# Nanobody mutations at the MATH domain of At3g58370

The target is the MATH domain of the Arabidopsis thaliana MATH domain and coiled-coil domain-containing protein At3g58370.

Target sequence: DNKFTWVIKNFSTLQYDKIYSDPFVIGGCKWHLLAYPKGNKFNNSLSLYLVVDDARALPCGWRRYAQFSLTIINQLTDKLSQRGEKQNWFNQRNLGSGFTSMIPLPNLHAKNAGYLVNGEVKIVVEI

Starting nanobody, numbered sequentially along the chain: QVQLVESGGALVQPGGSLRLSCAASGFTFSTLIMRWYRQAPGKEREWVAGISYVENTTSYEDSVEGRFTISRDDARNTVYLQMNSLKPEDTAVYYCTKETLNRRRNIPLYYWGQGTQVTVSS

Modelled complex:
């Protein structure tokens, strides 16, 4: 009801610098997630953001306040999941909010560390 | 059909200023990032500046930081590049790009304008 789970398949072989989840609805608002699976040029970490989906369909002057969390699930040991909490006012000029450094990529890719299992990374957003 | 139209390119003396505009039209999903690139004769296209609608942040290539400012006018669906203290090495065709998403594949979708020529010469 207030959660969405994104399973990113074939994570290690992704060719794109950024990818998006399917859209989902929580609290009457349509969202999607944005990930940088290879990090950016200045950090070697997975970046994750919650983004308002298709803002062009929203009324002029729209605003939405939300408290949310983004979690990278440790698929072997749940208590090792990496969770970040944030709050943001979303509007036409500020469509997203999130974390530039959710987890260092070497830690995410570490064999048997639990974040990358069968080529998949699992992310949960709560709003 | 999506169109990006750059304008404002001109011939200017070193030390001068120009403001480039990029007007967007046509149906797309929401803009996520707008960027300016430039391409000098015989060189590869290089990134100049960007504005993220996701985080409402701006960023600049090192050689233009402090001299160039990217800004946006949402009501006119237009992005600007204010270029001050222009140098001969700023001579290039300047291109505006728009990043949105490809909903079918959930990956970025990029649109490019045709470019506007900026020439800085004494």
């Amino acid at each position: 009801d207030n959660k969405f789970t994104w399973v990113i398949k074939n994570f290690s072989t992704l060719q794109y610098d950024k990818i998006y989840s399917d859209p989902f609805v929580i609290g009457g608002c349509k969202w999607h997630l944005l990930a940088y699976p290879k990090g950016n040029k200045f950090n070697n970490s997975l970046s994750l953001y919650l983004v308002v989906d298709d803002a062009r369909a929203l009324p002029c002057g729209w605003r939405r306040y939300a408290q949310f969390s983004l979690t990278i699930i440790n698929q072997l040991t749940d208590k090792l999941s990496q969770r970040g909490e944030k709050q943001n006012w979303f509007n036409q000029r500020n469509l997203g909010s999130g974390f530039t450094s959710m987890i260092p990529l070497p830690n995410l890719h570490a064999k048997n560390a639990g974040y990358l299992v069968n080529g998949e990374v699992k992310i949960v957003v709560e709003i | 059909q999506v169109q990006l139209v750059e304008s404002g390119g001109a011939l200017v003396q070193p030390g001068g200023s120009l403001r480039l505009s990029c007007a967007a039209s046509g149906f797309t999903f929401s803009t996520l990032i707008m960027r300016w690139y430039r391409q000098a004769p015989g060189k590869e296209r290089e990134w100049v500046a960007g504005i993220s609608y996701v985080e409402n942040t701006t960023s600049y290539e090192d050689s233009v930081e402090g001299r160039f400012t990217i800004s946006r006018d949402d009501a006119r669906n237009t992005v600007y590049l204010q270029m001050n203290s222009l140098k001969p090495e700023d001579t290039a065709v300047y291109y505006c790009t728009k990043e949105t998403l490809n909903r079918r594949r959930n990956i970025p979708l990029y649109y490019w304008g045709q470019g506007t020529q900026v020439t800085v010469s004494s």

All structures and binding outcomes here are computational predictions, not measurements.

## CDR3 charges and CDR1

The first variant changes binder Arg103 to Ile, and predicted binding ends up far worse. In the starting design, this CDR3 arginine forms a salt bridge with target Asp53, hydrogen-bonds to the backbone of target Ser21 and rests against target Pro23. Isoleucine can supply neither polar interaction, which may be why the variant has no reliable pose. The starting sequence remains the working design.

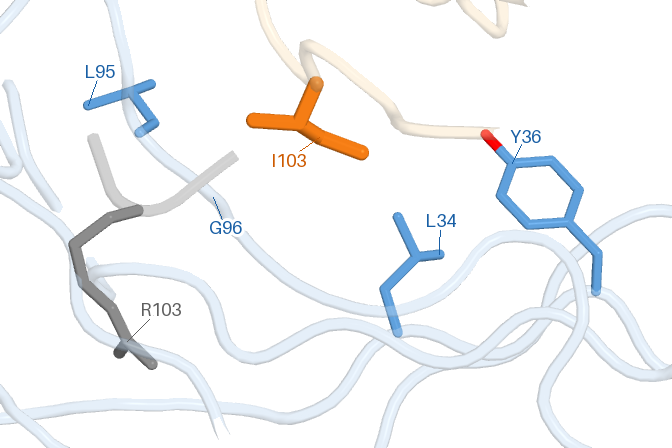
Arg103 to Ile with the binders superposed, the old side chain gray, the new one orange, and target Leu34, Tyr36, Leu95 and Gly96 blue. Dashes in these pictures mark polar contacts in a single prediction; only those that persist from model to model count as bonds in the text.

Changing binder Thr31 to Val probably reduces predicted binding. The CDR1 threonine only grazes target Leu95, and valine makes no lasting contact. Nearby, binder Phe27 and Phe29 lose their packing against target Arg56 and Asp54, though other contacts appear. Any cost may come indirectly, through the loop's shape, and Thr31 stays.

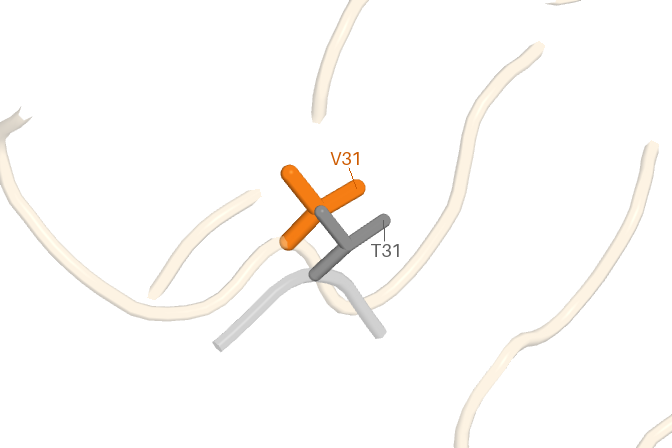
Thr31 to Val, with no target residue near enough to draw.

The binder with Glu99 mutated to Trp should bind far less avidly than the working design. The CDR3 glutamate lies against target Lys18, pairs with its charge and hydrogen-bonds to target Tyr20. Tryptophan is bulky and neutral, a likely mismatch for this polar site, and the variant cannot be placed with confidence.

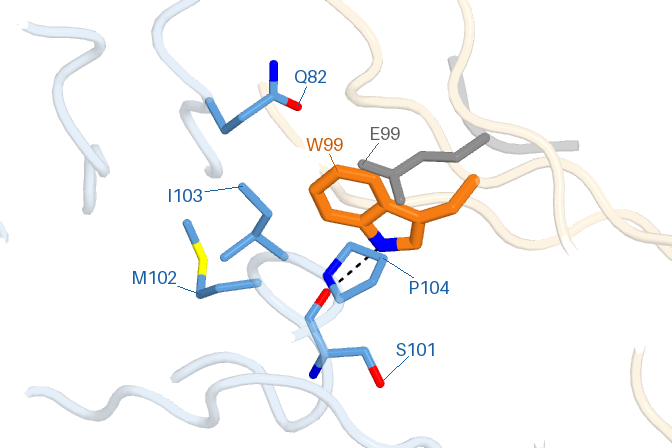
Glu99 to Trp with the binders superposed, showing target Gln82, Met102 and Ile103.

## CDR2 and its neighbouring loops

With binder Tyr53 to Phe, Ile107 to Leu and Leu109 to Asn together, predicted binding stays about where it was. The pose changes: position 53 loses its backbone hydrogen bond with target Leu95, position 107 leaves target Tyr16, and the new Asn109 hydrogen-bonds to target Lys18. The individual effects cannot be separated, and the variant is not kept.

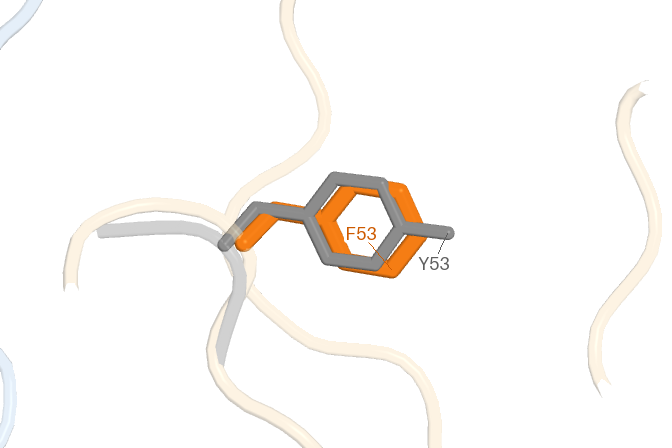
Tyr53 to Phe with the binders superposed and no target residue near enough to draw.

As for binder Val54 to Glu, Glu99 to Gln and Arg103 to His, the combination ends up far worse in predicted binding. No dependable pose emerges. Two charges that paired with target Lys18 and Asp53 are removed, while a new one appears where valine lay against target Gly96. Any of these could contribute.

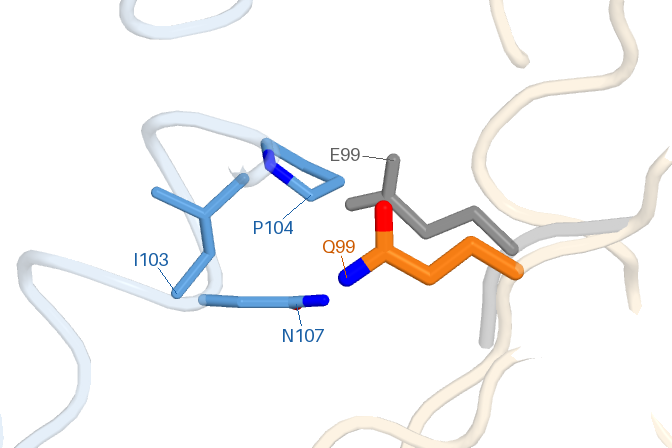
Glu99 to Gln with the binders superposed, showing target Ile103, Pro104 and Asn107.

Mutating binder Val54 to Arg sharply reduces predicted binding. This CDR2 valine sits against target Gly96, and its backbone hydrogen-bonds to those of target Leu95 and Gly96. With arginine, the pose is uncertain. Such a close backbone approach may leave little room for a long, charged side chain, which would also fit the variant containing Glu54.

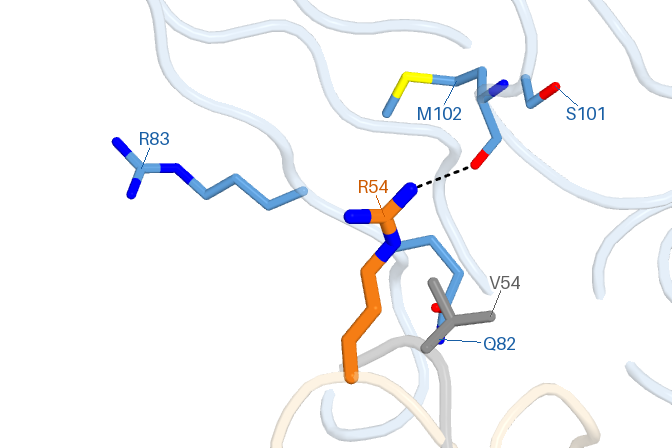
Val54 to Arg with the binders superposed, showing target Gln82, Arg83, Ser101 and Met102.

The binder with Ile33 to Asp, Tyr53 to Phe and Ile107 to Leu should bind more avidly than the working design. Where Ile33 only brushed target Lys18, aspartate forms a salt bridge with it and a hydrogen bond to target Tyr36. Binder Phe53 trades a backbone hydrogen bond for hydrophobic packing against target Leu34, Val51 and Leu95, while Leu107 keeps the contact with target Tyr16. No single mutation can take the credit, and all three enter the working design.

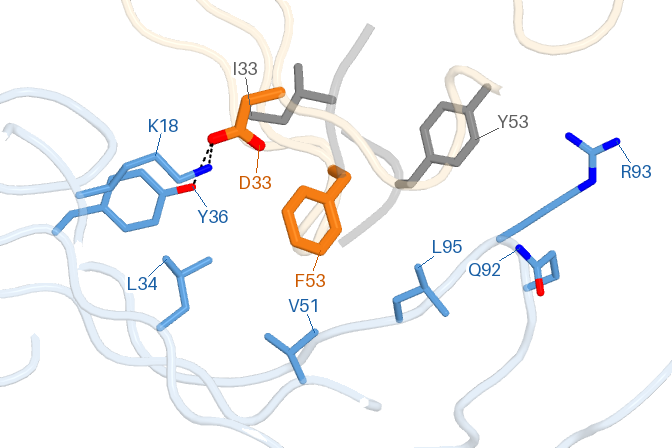
Tyr53 to Phe and Ile33 to Asp, with target Lys18, Leu34, Tyr36, Val51 and Leu95.

When it comes to reverting binder Phe53 to Tyr, predicted binding is about unchanged. Tyrosine loses the packing against target Leu34 but still touches target Val51 and Leu95, adding hydrogen bonds to target Tyr20 and the Leu95 backbone. Either aromatic ring seems acceptable, so removing the hydroxyl is unlikely to explain the preceding gain. Phe53 stays.

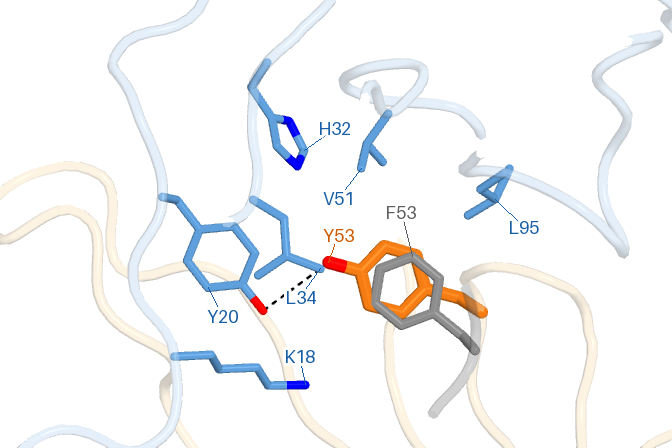
Phe53 to Tyr, with target Tyr20, Leu34, Val51 and Leu95.

## CDR1 and CDR3 side chains

With binder Asp33 changed to Ser, predicted binding ends up better. Serine gives up both the salt bridge to target Lys18 and the hydrogen bond to target Tyr36, and binder Phe53 loses its packing. In exchange, binder Ser30 hydrogen-bonds to the backbones of target Ala55 and Arg56, and binder Leu32 settles against target Tyr20. A small neutral residue may let CDR1 sit more favorably, although serine has no stable contact of its own to explain the gain. Ser33 is carried forward.

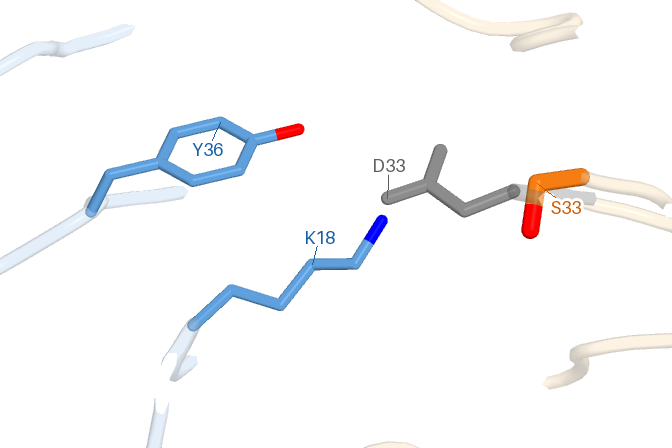
Asp33 to Ser, with target Lys18 and Tyr36.

Changing binder Asn106 to Asp greatly reduces predicted binding. The CDR3 asparagine lies against target Tyr20, pairs with its backbone and hydrogen-bonds to target Asp22. Aspartate has nearly the same shape, but it replaces a hydrogen-bond donor with a negative charge. Repulsion from target Asp22 plausibly explains why no convincing pose remains.

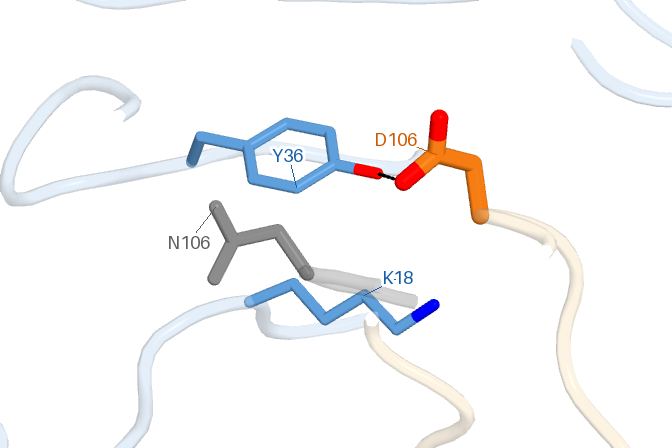
Asn106 to Asp with the binders superposed, showing target Lys18 and Tyr36.

The binder with Phe29 mutated to Ser should bind slightly more avidly than the working design. The ring's packing against target Asp54 gives way to a faint contact with target Arg56, and binder Phe27 gains a backbone hydrogen bond to that arginine. A small polar residue may suit this charged patch a little better. Ser29 joins the working design.

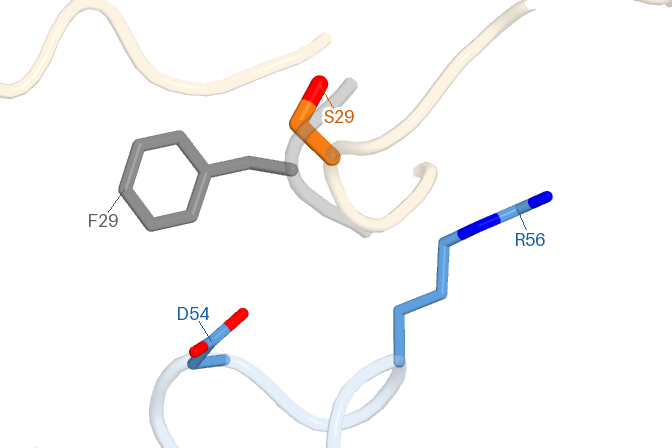
Phe29 to Ser, with target Asp54 and Arg56.

## CDR3 along the target's Tyr16 to Pro23 loop

For binder Arg103 to Phe, predicted binding gets far worse. The ring makes no persistent contact, so the interactions with target Ser21, Pro23 and Asp53 all disappear. As with isoleucine, hydrophobic bulk appears unable to replace arginine's reach, positive charge and hydrogen-bond donors.

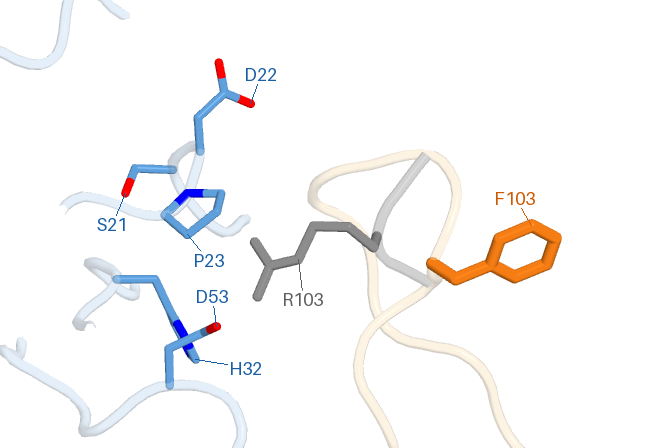
Arg103 to Phe, with target Ser21, Pro23 and Asp53.

As for binder Leu107 to Thr, the variant is predicted to bind worse. Leucine covers both target Tyr16 and Ile19, whereas the shorter, more polar threonine reaches only the tyrosine. Binder Arg105 also loses its hydrogen bond to target Tyr16. Reduced hydrophobic contact is a likely cause.

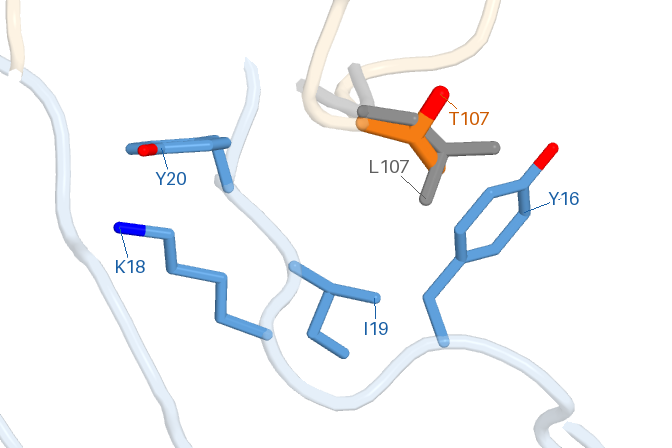
Leu107 to Thr, with target Tyr16 and Ile19.

Mutating binder Leu107 to Ser reduces predicted binding. Serine packs against neither target Tyr16 nor Ile19 and only skims target Tyr20, and the hydrogen bond from binder Arg105 is again lost. Both small polar replacements suggest that this patch prefers a larger nonpolar side chain. Leu107 stays.

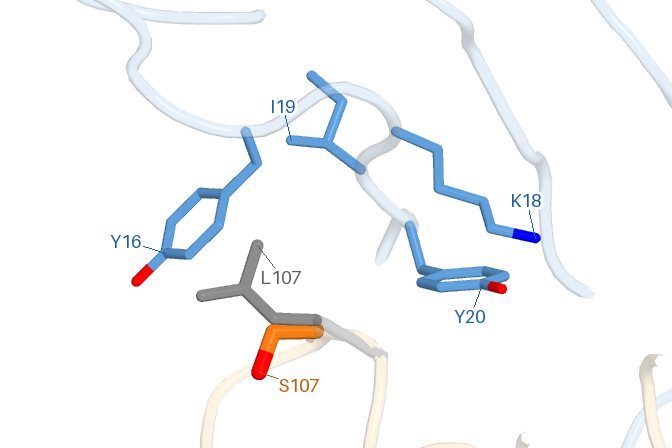
Leu107 to Ser, with target Tyr16, Ile19 and Tyr20.

## CDR1 and CDR3 together

The binder with Phe27 to Trp, Arg103 to Asp and Leu107 to Trp should bind far less avidly than the working design. It has no trustworthy pose. Reversing the charge that faces target Asp53 is a likely cause, given the other results at binder position 103. The larger rings, replacing residues that met target Arg56, Tyr16 and Ile19, cannot be judged separately.

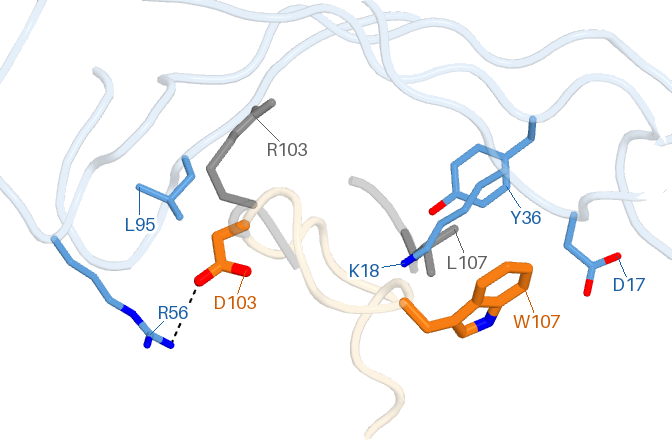
Arg103 to Asp and Leu107 to Trp with the binders superposed, showing target Asp17, Lys18, Tyr36, Arg56 and Leu95.

With binder Ser30 to Asn, Glu99 to Thr and Leu107 to Ser, predicted binding gets far worse. The placement on the target is again uncertain. Ser107 is already unfavorable alone, and losing the salt bridge to target Lys18 plausibly adds to the cost. Asn30 might also disturb the hydrogen bonds to target Ala55 and Arg56, but its share is unknown.

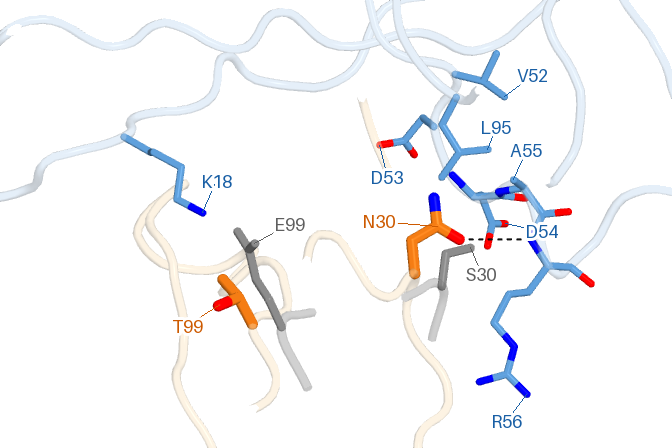
Ser30 to Asn and Glu99 to Thr, with target Lys18, Asp54, Ala55 and Arg56.

## CDR1 beside target Arg56 and Tyr20

As for binder Thr28 to Gln, predicted binding ends up about as before. Both side chains make only glancing contact with target Arg56, so the longer amide appears to find no useful partner. Thr28 stays.

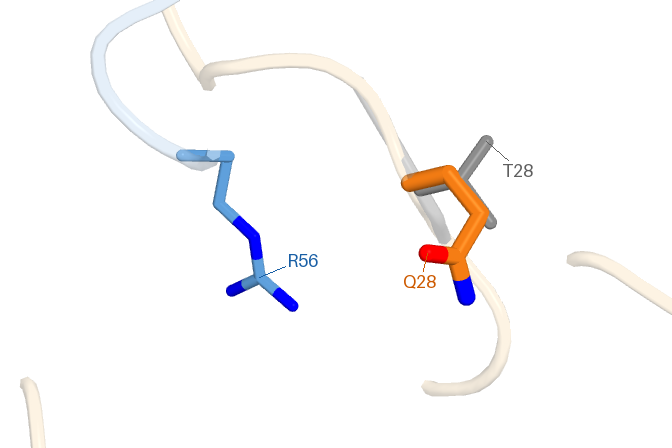
Thr28 to Gln, with target Arg56.

Changing binder Leu32 to Phe leaves predicted binding essentially as it was. The ring keeps leucine's packing against target Tyr20 and also reaches target His32, while binder Ser59 gains a hydrogen bond to target Lys41. The contacts do not explain why these additions bring no clear benefit. Leu32 stays.

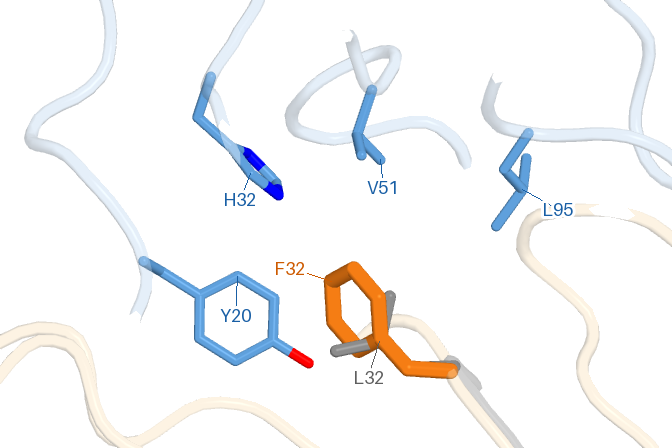
Leu32 to Phe, with target Tyr20, His32, Val51 and Leu95.

The binder with Thr28 mutated to Ser should bind about as avidly as the working design. Serine, like threonine, hardly engages target Arg56, and CDR2 gains some contacts while losing others. Together with the glutamine variant, this suggests a tolerant position at the rim. The mutation is not kept.

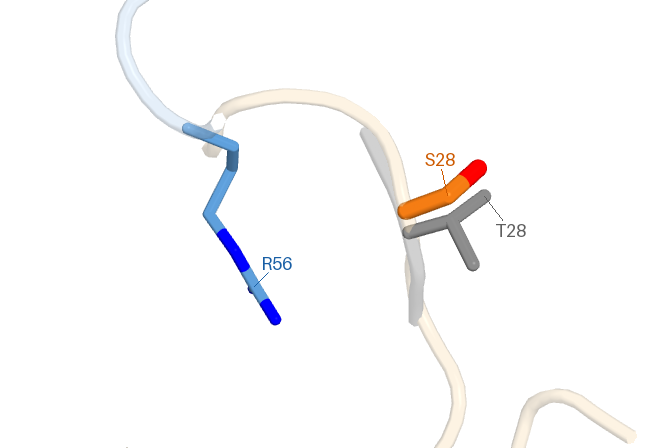
Thr28 to Ser, with target Arg56.

## The whole interface

The best design overall carries Phe29 to Ser, Ile33 to Ser, Tyr53 to Phe and Ile107 to Leu. It is predicted to bind far better than the starting nanobody, and its interface is modelled with moderate confidence.

Final sequence: QVQLVESGGALVQPGGSLRLSCAASGFTSSTLSMRWYRQAPGKEREWVAGISFVENTTSYEDSVEGRFTISRDDARNTVYLQMNSLKPEDTAVYYCTKETLNRRRNLPLYYWGQGTQVTVSS

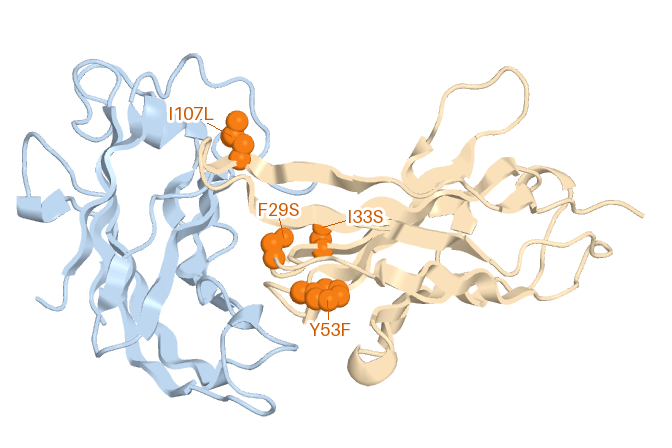
The final complex, with the target pale blue, the binder pale orange and side chains that differ from the start as orange spheres.

The predictions favor a CDR3 that matches the target's charges and hydrogen-bonding groups: binder Glu99 for target Lys18 and Tyr20, binder Arg103 for target Asp53 and the Ser21 backbone, and a neutral amide at binder Asn106 for target Asp22. Every variant that alters one of these fares far worse. At binder position 107, they favor a hydrophobic side chain such as leucine, long enough to span target Tyr16 and Ile19.

In CDR2, they favor keeping the compact Val54 against target Leu95 and Gly96, with either Phe or Tyr at binder position 53. In CDR1, serine is preferred over aspartate at 33 and slightly over phenylalanine at 29, while positions 28 and 32 tolerate the replacements tried.

The changes to avoid in the binder are hydrophobic residues at 103, tryptophan at 99, a negative charge at 106, arginine at 54 and small polar residues at 107. An added contact is not enough reason to keep a mutation: Phe32 reaches more of the target without a predicted gain, and Ser33 is expected to bind better than Asp33 despite giving up a salt bridge.